# Designing a minibinder against a TfoX C-terminal domain-containing protein

The target was a TfoX C-terminal domain-containing protein from Hyphomicrobiales.

Target sequence: MKRLEWCILSKSISQLRNLGPKTEYMLSEVDVCSEDDLRELGSVQAYQRLKFRFGRGVSILALYAMEACLRDCDWRDLSAEDKKELKARVAQAD

Starting binder sequence: NNNLAKRKMIIRIPIQVIKLLLAAGKKVDDDMMTEVGLLVSEVAKRMGYDPDFAGMIMINMSYDELIENVKKAKKEEADPEIIANVKDIMSQ

Modelled complex:
């Protein structure tokens, strides 16, 4: 059962660092509706759901944005090695 | 409003960057999209615009929207200031 104070303190996806209203809408279509949902699922599996549902309606930048959000950094600060590892994980989860 | 005009200008940056990369022979793929996202943010910064807003535009852009915006931009004149900044960044 959700408590009032828990609901007030929870951020919507569009309020998270690197993320906005379009990403929030798309994630809701694949059952990722909150910050807690995204943290539990992780960026790689969330991106795989988005790619399966929306195809060319989502780009690799969404993967980087979600991972950076979970790390509490700017997506532009992810290293080349970070991006390579994320892409490898996406390819293997397919 | 000056903030609105700046944001409308920022929206044009991705179109011009993509157009230049395609003309240089780049293919539309994850590597190109990553390069575009970083270039758009840096070009916005150099032109005195908000690079965080530019980054958010790129995160919200699909491949299909990007391709459609490139087709639309073929009807419009190139923006020489954006082009100059892209070329300067790429020459480094």
């Amino acid at each position: 059962m959700k408590r009032l104070e828990w609901c007030i303190l929870s951020k919507s996806i569009s309020q998270l660092r690197n993320l906005g209203p379009k990403t929030e809408y798309m994630l809701s279509e694949v059952d990722v509706c909150s910050e807690d949902d995204l943290r539990e699922l992780g960026s790689v599996q969330a991106y795989q759901r988005l790619k399966f549902r929306f195809g060319r309606g989502v780009s690799i930048l969404a993967l980087y944005a979600m991972e950076a959000c979970l790390r509490d950094c700017d997506w532009r600060d992810l290293s080349a090695e970070d991006k390579k590892e994320l892409k490898a994980r996406v390819a293997q989860a397919d | 409003n000056n903030n609105l005009a700046k944001r409308k200008m920022i929206i044009r940056i991705p179109i011009q960057v993509i157009k230049l990369l395609l003309a240089a022979g780049k293919k539309v793929d994850d590597d190109m999209m990553t390069e575009v996202g970083l270039l758009v943010s840096e070009v916005a910064k150099r032109m005195g615009y908000d690079p965080d807003f530019a980054g958010m535009i790129m995160i919200n852009m699909s491949y299909d929207e990007l391709i459609e915006n490139v087709k639309k931009a073929k009807k419009e004149e190139a923006d020489p200031e954006i082009i100059a900044n892209v070329k300067d960044i790429m020459s480094q």

Every structure and outcome here was predicted by computer, and none was measured in a lab.

## 1. Positions 37 and 52

The binder mutations p.Gly37Lys and p.Asp52Ala were predicted to diminish binding sharply, leaving no reliable pose. Gly37, in helix 2, had lain just against target Leu61 and Trp75, a hydrophobic spot probably unsuited to a long, charged lysine. In helix 3, alanine removed a charge near the similarly negative target Asp74, but also sacrificed a salt bridge to target Arg76.

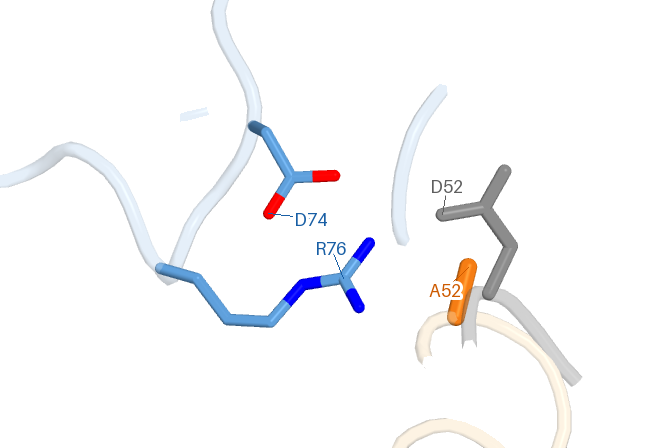
p.Asp52Ala overlaid on the earlier pose, with the old side chain gray, the new one orange and target Asp74 and Arg76 blue. Only one of the repeated predictions is pictured each time, with dashes for its possible hydrogen bonds; the discussion ignores those that don't recur across predictions.

## 2. Positions 31 and 61

With p.Asp31Ile and p.Met61Phe, predicted binding was far weaker than for the starting design, and the binder could not be placed with confidence. Isoleucine could not replace the salt bridge from Asp31, in helix 2, to target Lys87. The binder's loop residue Met61 had only grazed target Ser59.

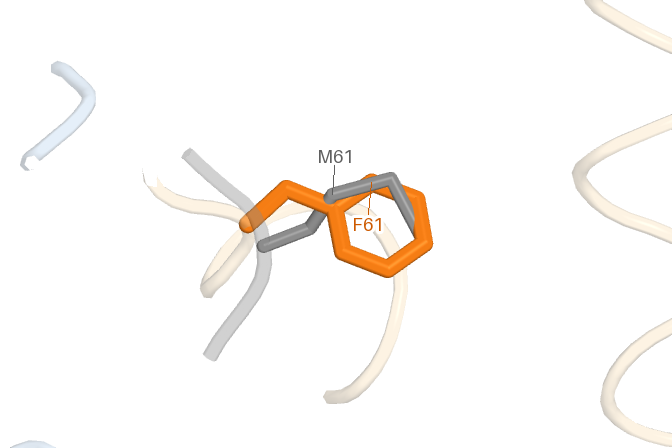
p.Met61Phe overlaid on the earlier pose, with no target residue near enough to draw.

## 3. Positions 31 and 60

Pairing p.Asp31Ile with p.Asn60Tyr also made the modelled interface deteriorate badly, with no dependable pose. Asn60, in helix 3, had rested against target Lys22 and hydrogen-bonded to it through the binder backbone. The missing Asp31 charge was a suspect shared with the previous variant, though never tested alone.

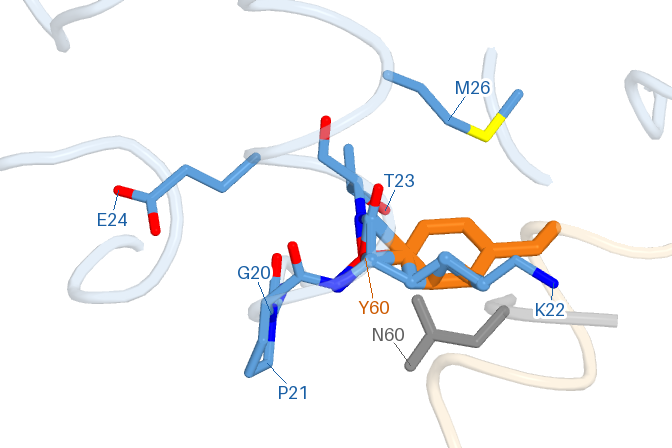
p.Asn60Tyr beside target Pro21, Lys22 and Thr23.

## 4. Positions 41, 56 and 59

The combination of p.Ser41Glu, p.Met56Leu and p.Ile59Val was predicted to diminish binding greatly. In helix 3, Met56 had contacted target Asn18 and Leu19, and Ile59 target Asn18, Ala65 and Trp75. Ser41, in helix 2, had skimmed target Trp75 and Arg76. Shorter hydrophobic side chains may have loosened the packing, but the new pose was too uncertain to tell.

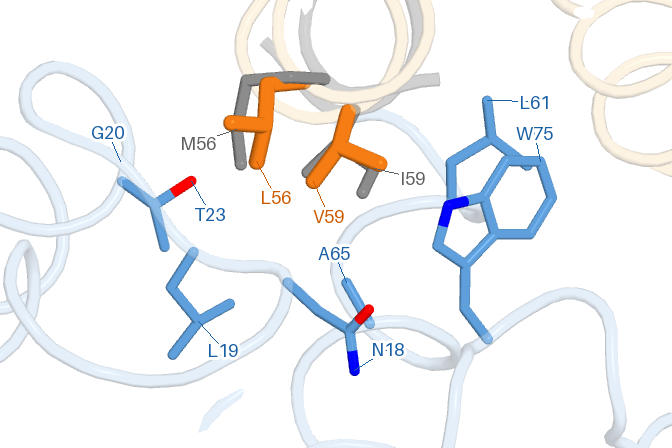
p.Ile59Val and p.Met56Leu with target Asn18, Leu19, Ala65 and Trp75.

## 5. Positions 30 and 31

After p.Asp30Met and p.Asp31Trp in helix 2, predicted binding was much weaker and no convincing pose emerged. Asp30 had leaned on target Ile60, so methionine might seem a natural partner. However, this variant also gave up the charge that paired with target Lys87.

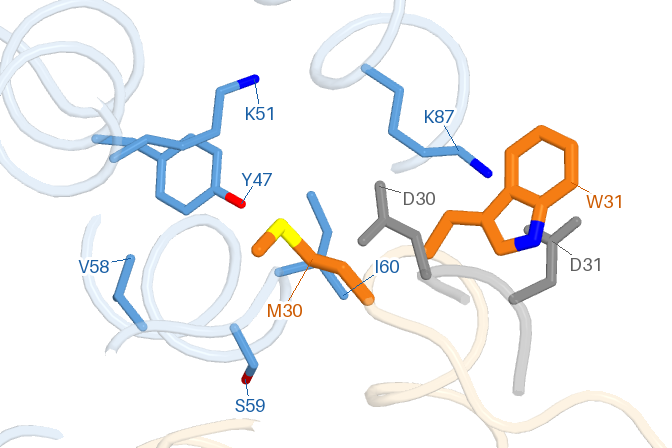
p.Asp31Trp and p.Asp30Met overlaid on the earlier pose, near target Ile60 and Lys87.

## 6. Positions 59 and 61

The modelled interface deteriorated severely with p.Ile59Tyr and p.Met61His. Tyrosine may have been too large for the space beside target Ala65 and Trp75, while histidine replaced a marginal loop contact. Without a trustworthy pose, crowding remained an inference.

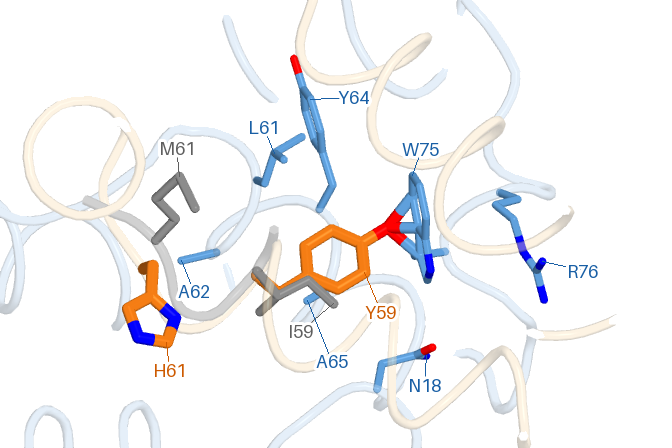
p.Ile59Tyr and p.Met61His with target Asn18, Leu61, Ala65 and Trp75.

## 7. Positions 59 and 63

Introducing p.Ile59Leu and p.Tyr63Leu gave weaker predicted binding. Leu59 still met target Ala65 and Trp75, trading target Asn18 for Leu61. In helix 4, Tyr63 had lain against target Arg56 and Ser59 and shared a backbone hydrogen bond with Arg56, whereas Leu63 made no lasting contact. The aromatic ring may have helped hold that backbone in place.

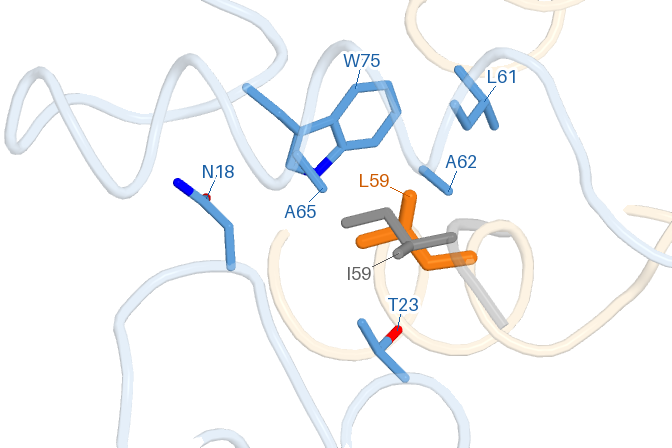
p.Ile59Leu among target Asn18, Leu61, Ala65 and Trp75.

## 8. Positions 33 and 56

Together, p.Met33Phe and p.Met56Glu were predicted to diminish binding. Phe33, in helix 2, kept contact with target Ser59 and Leu61 but missed Ile60. Glu56 lost methionine's packing against target Asn18 and Leu19 and formed nothing steady instead, suggesting that this loop had little use for a negative charge.

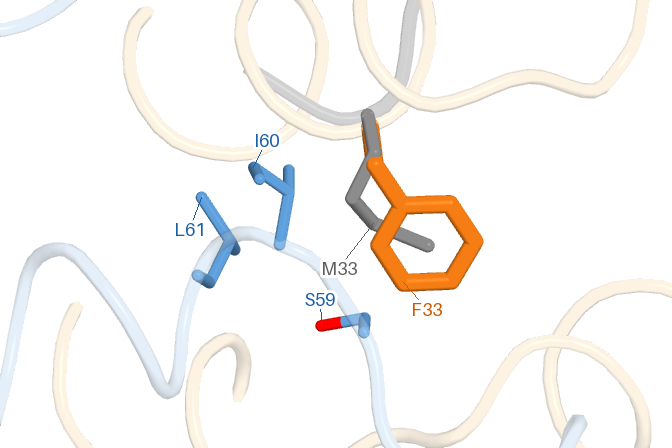
p.Met33Phe against target Ser59, Ile60 and Leu61.

## 9. Positions 18 and 56

The mutations p.Ile18Ala and p.Met56Gln were predicted to boost binding, making this the best design so far. Gln56 exchanged methionine's packing for a hydrogen bond to the backbone of target Asn18. Its amide can donate a hydrogen bond, which charged glutamate cannot, and that may explain the contrast with variant 8.

Binder Tyr63 also gained a hydrogen bond to the backbone of target Ile60. Binder position 18, in helix 1, had no stable target contact either way, though an indirect effect was possible.

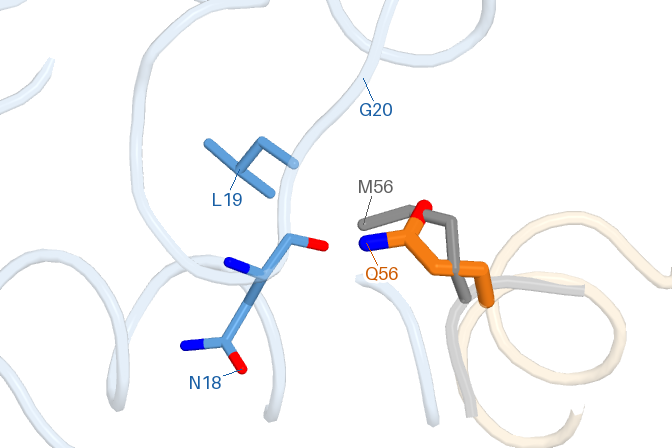
p.Met56Gln beside target Asn18, Leu19 and Gly20.

## 10. Positions 34, 37 and 65

Adding p.Thr34Ser, p.Gly37Trp and p.Glu65Gln to variant 9 left predicted binding far weaker and the pose unresolved. Serine removed a methyl group from a helix 2 residue that had contacted target Tyr64 and Lys83, and tryptophan probably overfilled the gap beside target Leu61 and Trp75. Glu65, in helix 4, had by then only brushed target Lys22.

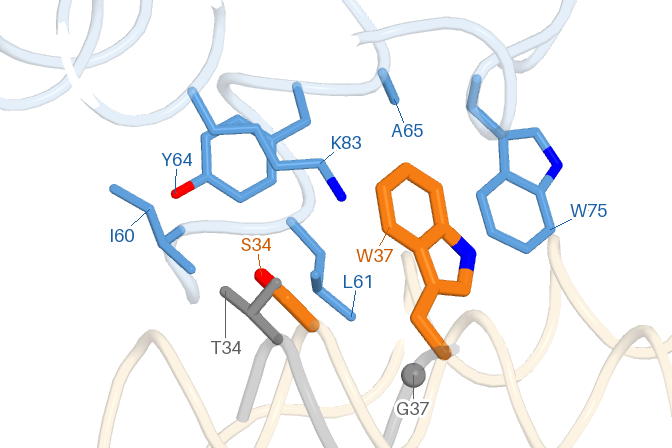
p.Thr34Ser and p.Gly37Trp with target Leu61, Tyr64, Trp75 and Lys83.

## 11. Positions 33, 38 and 58

With p.Met33Glu, p.Leu38Ile and p.Met58Phe, the modelled interface deteriorated drastically and offered no reliable pose. Met33 had covered target Ser59, Ile60 and Leu61, Leu38 in helix 2 had met target Trp75 and Arg76, and Met58 in helix 3 had met target Leu61. Burying glutamate against nonpolar side chains was one plausible cost, alongside the two changes of shape.

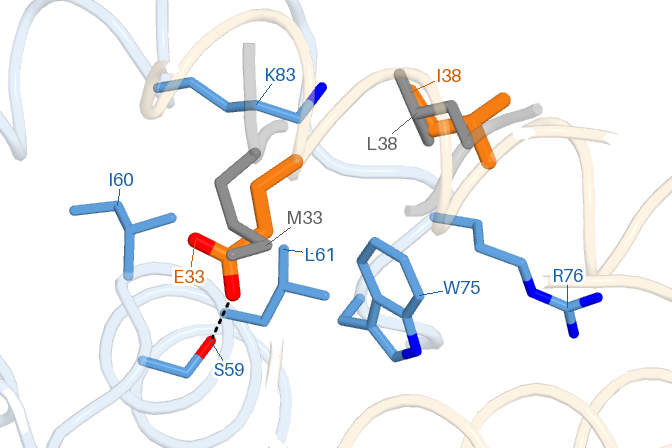
p.Met33Glu and p.Leu38Ile with target Ile60, Leu61, Trp75 and Arg76.

## 12. Positions 55 and 56

Predicted binding was weaker after p.Gly55Ala and p.Gln56Val in helix 3. Ala55 reached target Trp75 and Arg76, where glycine had scarcely met Trp75, but Val56 lost the hydrogen bond to target Asn18. The extra packing apparently did not make up for that polar contact.

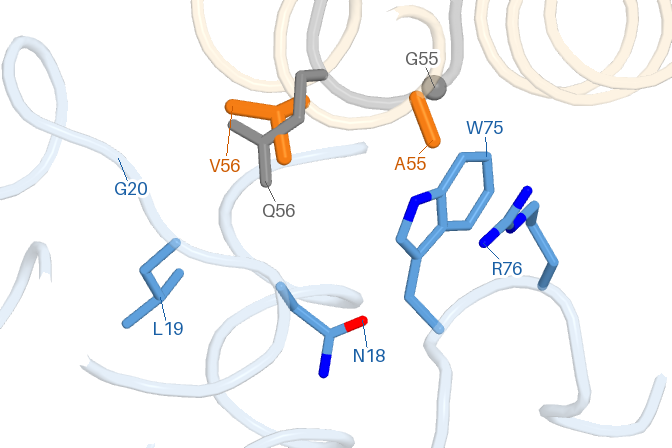
p.Gln56Val and p.Gly55Ala near target Asn18, Trp75 and Arg76.

## 13. Positions 34 and 61

Combining p.Thr34Phe and p.Met61Tyr left predicted binding essentially unchanged, and neither was kept. Phe34 retained contact with target Tyr64 and Lys83 and added Leu61, Trp75 and Arg76, while binder Tyr61 stayed peripheral. Losses elsewhere may have cancelled the gain: Met33 left target Ile60, Leu38 left target Trp75, and Tyr63 lost its backbone hydrogen bond with target Arg56.

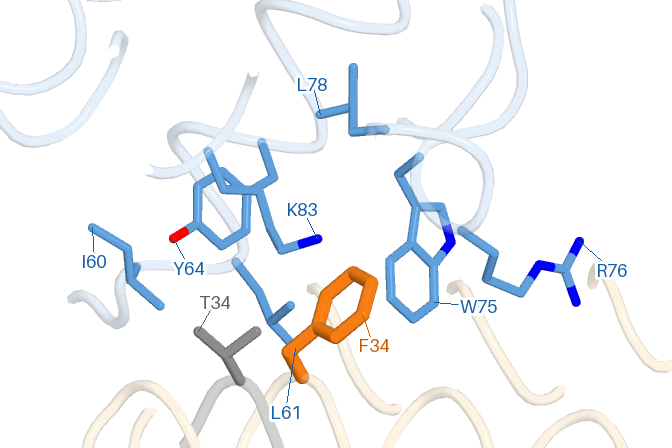
p.Thr34Phe among target Leu61, Tyr64, Trp75, Arg76 and Lys83.

## 14. Positions 38 and 59

The pair p.Leu38Phe and p.Ile59Ser was predicted to diminish binding greatly. Phe38 no longer held target Trp75 and Arg76. Ser59 abandoned target Ala65 and Trp75 for packing against target Leu19 and hydrogen bonds with Asn18 and Thr23. These new contacts seemed a poor exchange for hydrophobic cover around the tryptophan.

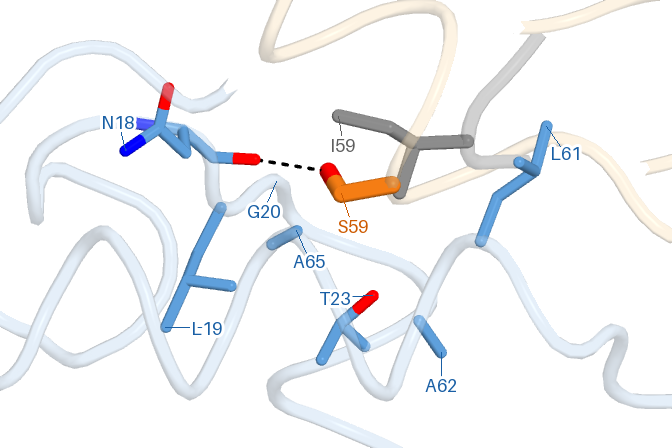
p.Ile59Ser with target Asn18, Leu19, Thr23 and Ala65.

## 15. Positions 37 and 41

With p.Gly37Ala and p.Ser41Val in helix 2, the modelled interface improved on variant 9, and both were carried forward. Glancing contacts became real packing, Ala37 against target Leu61 and Trp75, and Val41 against target Trp75 and Arg76. Small nonpolar additions probably filled spare room, outweighing losses that included the hydrogen bond from binder Pro51's backbone to target Arg76.

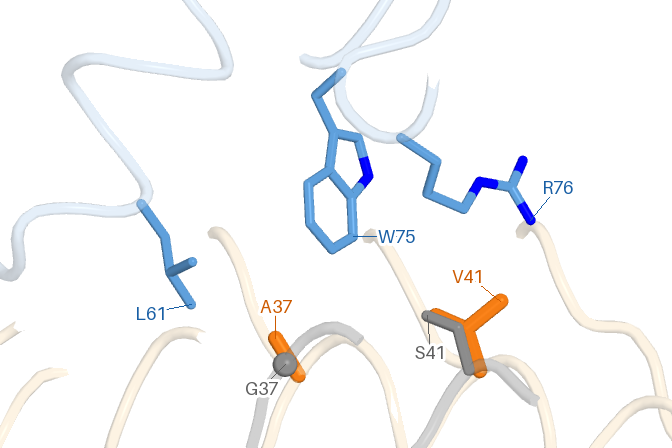
p.Ser41Val and p.Gly37Ala against target Leu61, Trp75 and Arg76.

## 16. Positions 55 and 69

Predicted binding was stronger again with p.Gly55Ser and p.Asn69Phe, giving a new best design so far. Ser55 hydrogen-bonded to target Trp75, plausibly because a small hydroxyl suited the polar edge of the indole. Binder Asp64 gained a backbone hydrogen bond with target Arg56, and binder Met61's backbone one to target Ser59. Phe69, in helix 4, made no consistent target contact, and its contribution was not isolated.

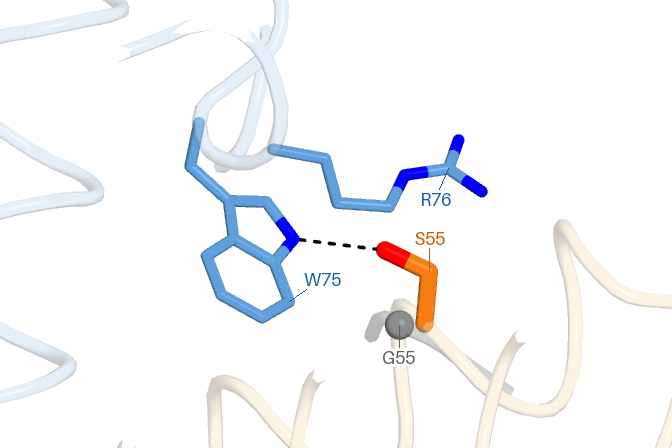
p.Gly55Ser beside target Trp75 and Arg76.

## 17. Positions 14, 24 and 66

The helix 1 mutations p.Pro14Val and p.Ala24Lys, with p.Leu66Phe in helix 4, were predicted to boost binding, and all were kept. None of these positions steadily engaged the target, and Met61's hydrogen bond to target Ser59 disappeared, so the contacts did not explain the gain. Removing a proline from a helix may have steadied the binder's fold.

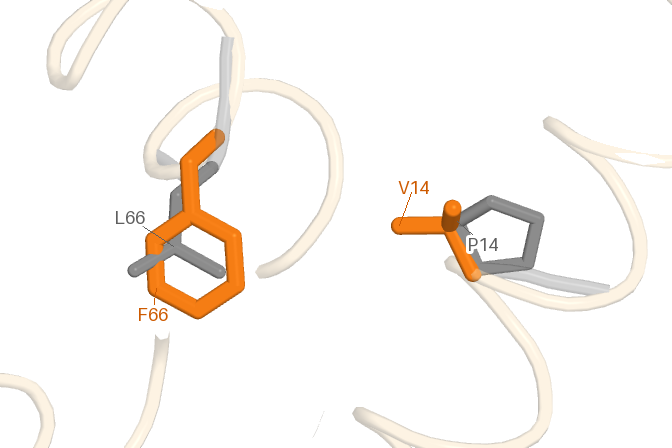
p.Leu66Phe and p.Pro14Val, with no target residue near enough to draw.

## 18. Positions 30 and 37

Applied to variant 17, p.Asp30Phe and p.Ala37Val made predicted binding much weaker, with no credible pose. Branched valine may have exceeded the room that alanine occupied beside target Leu61 and Trp75, as suspected for lysine and tryptophan. Placing phenylalanine next to target Ile60 could equally have been responsible.

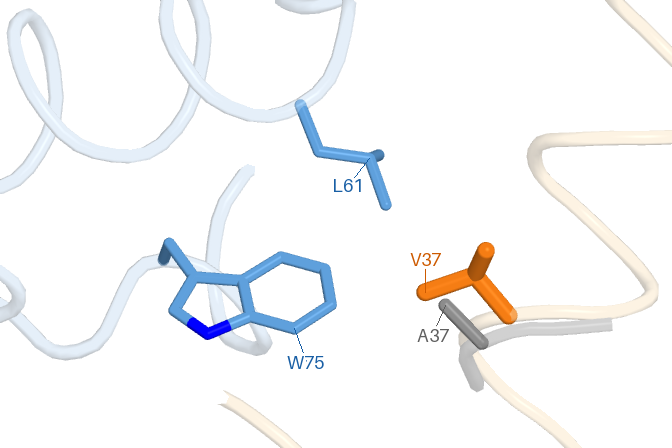
p.Ala37Val beside target Leu61 and Trp75.

## 19. Positions 30, 62 and 64

The modelled interface deteriorated sharply with p.Asp30Tyr, p.Ser62Thr and p.Asp64Trp. Tyr30 preserved the contact with target Ile60, and Thr62, in the binder loop, that with target Gly57. In helix 4, however, Trp64 lost the backbone hydrogen bond and most of the contact with target Arg56, and Tyr63 stopped packing against it. Releasing that arginine was the likeliest cause.

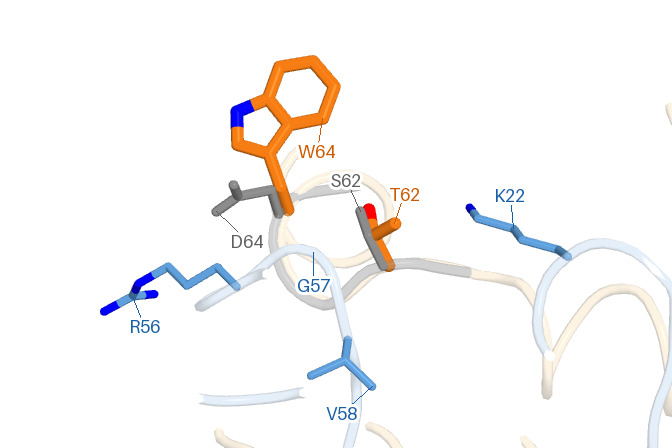
p.Ser62Thr and p.Asp64Trp near target Lys22, Arg56 and Gly57.

## The best design and what the predictions favored

Variant 17 was the best overall, with far stronger predicted binding than the start. It carried p.Pro14Val, p.Ile18Ala, p.Ala24Lys, p.Gly37Ala, p.Ser41Val, p.Gly55Ser, p.Met56Gln, p.Leu66Phe and p.Asn69Phe.

Final sequence: NNNLAKRKMIIRIVIQVAKLLLAKGKKVDDDMMTEVALLVVEVAKRMGYDPDFASQIMINMSYDEFIEFVKKAKKEEADPEIIANVKDIMSQ

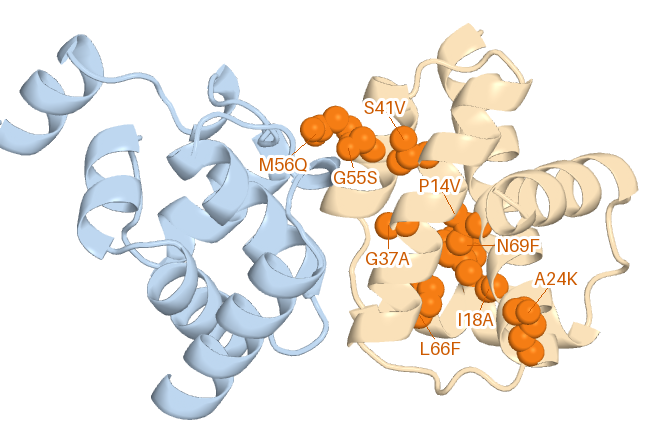
The final complex, with the target pale blue, the binder pale orange and the mutated side chains as orange spheres.

Because mutations always came in groups, the preferences at single positions remained inferences. The predictions favored closely fitted nonpolar side chains over target Leu61, Ala65, Trp75 and Arg76, supplied by binder Met33, Ala37, Leu38, Val41 and Ile59. Around that core they favored a small hydroxyl at binder position 55 for target Trp75 and a neutral amide at 56 for the backbone of target Asn18. They also favored keeping binder Asp31 and Asp52 paired with target Lys87 and Arg76, and binder Tyr63 and Asp64 against target Arg56.

The changes to avoid, as modelled, were anything larger than alanine at binder position 37, the replacements tried for Ile59, bulky residues in place of Asp30, Asp31 or Asp64, and a negative charge at 33 or 56. Extra contact alone did not ensure stronger predicted binding when existing packing or hydrogen bonds were lost along with it.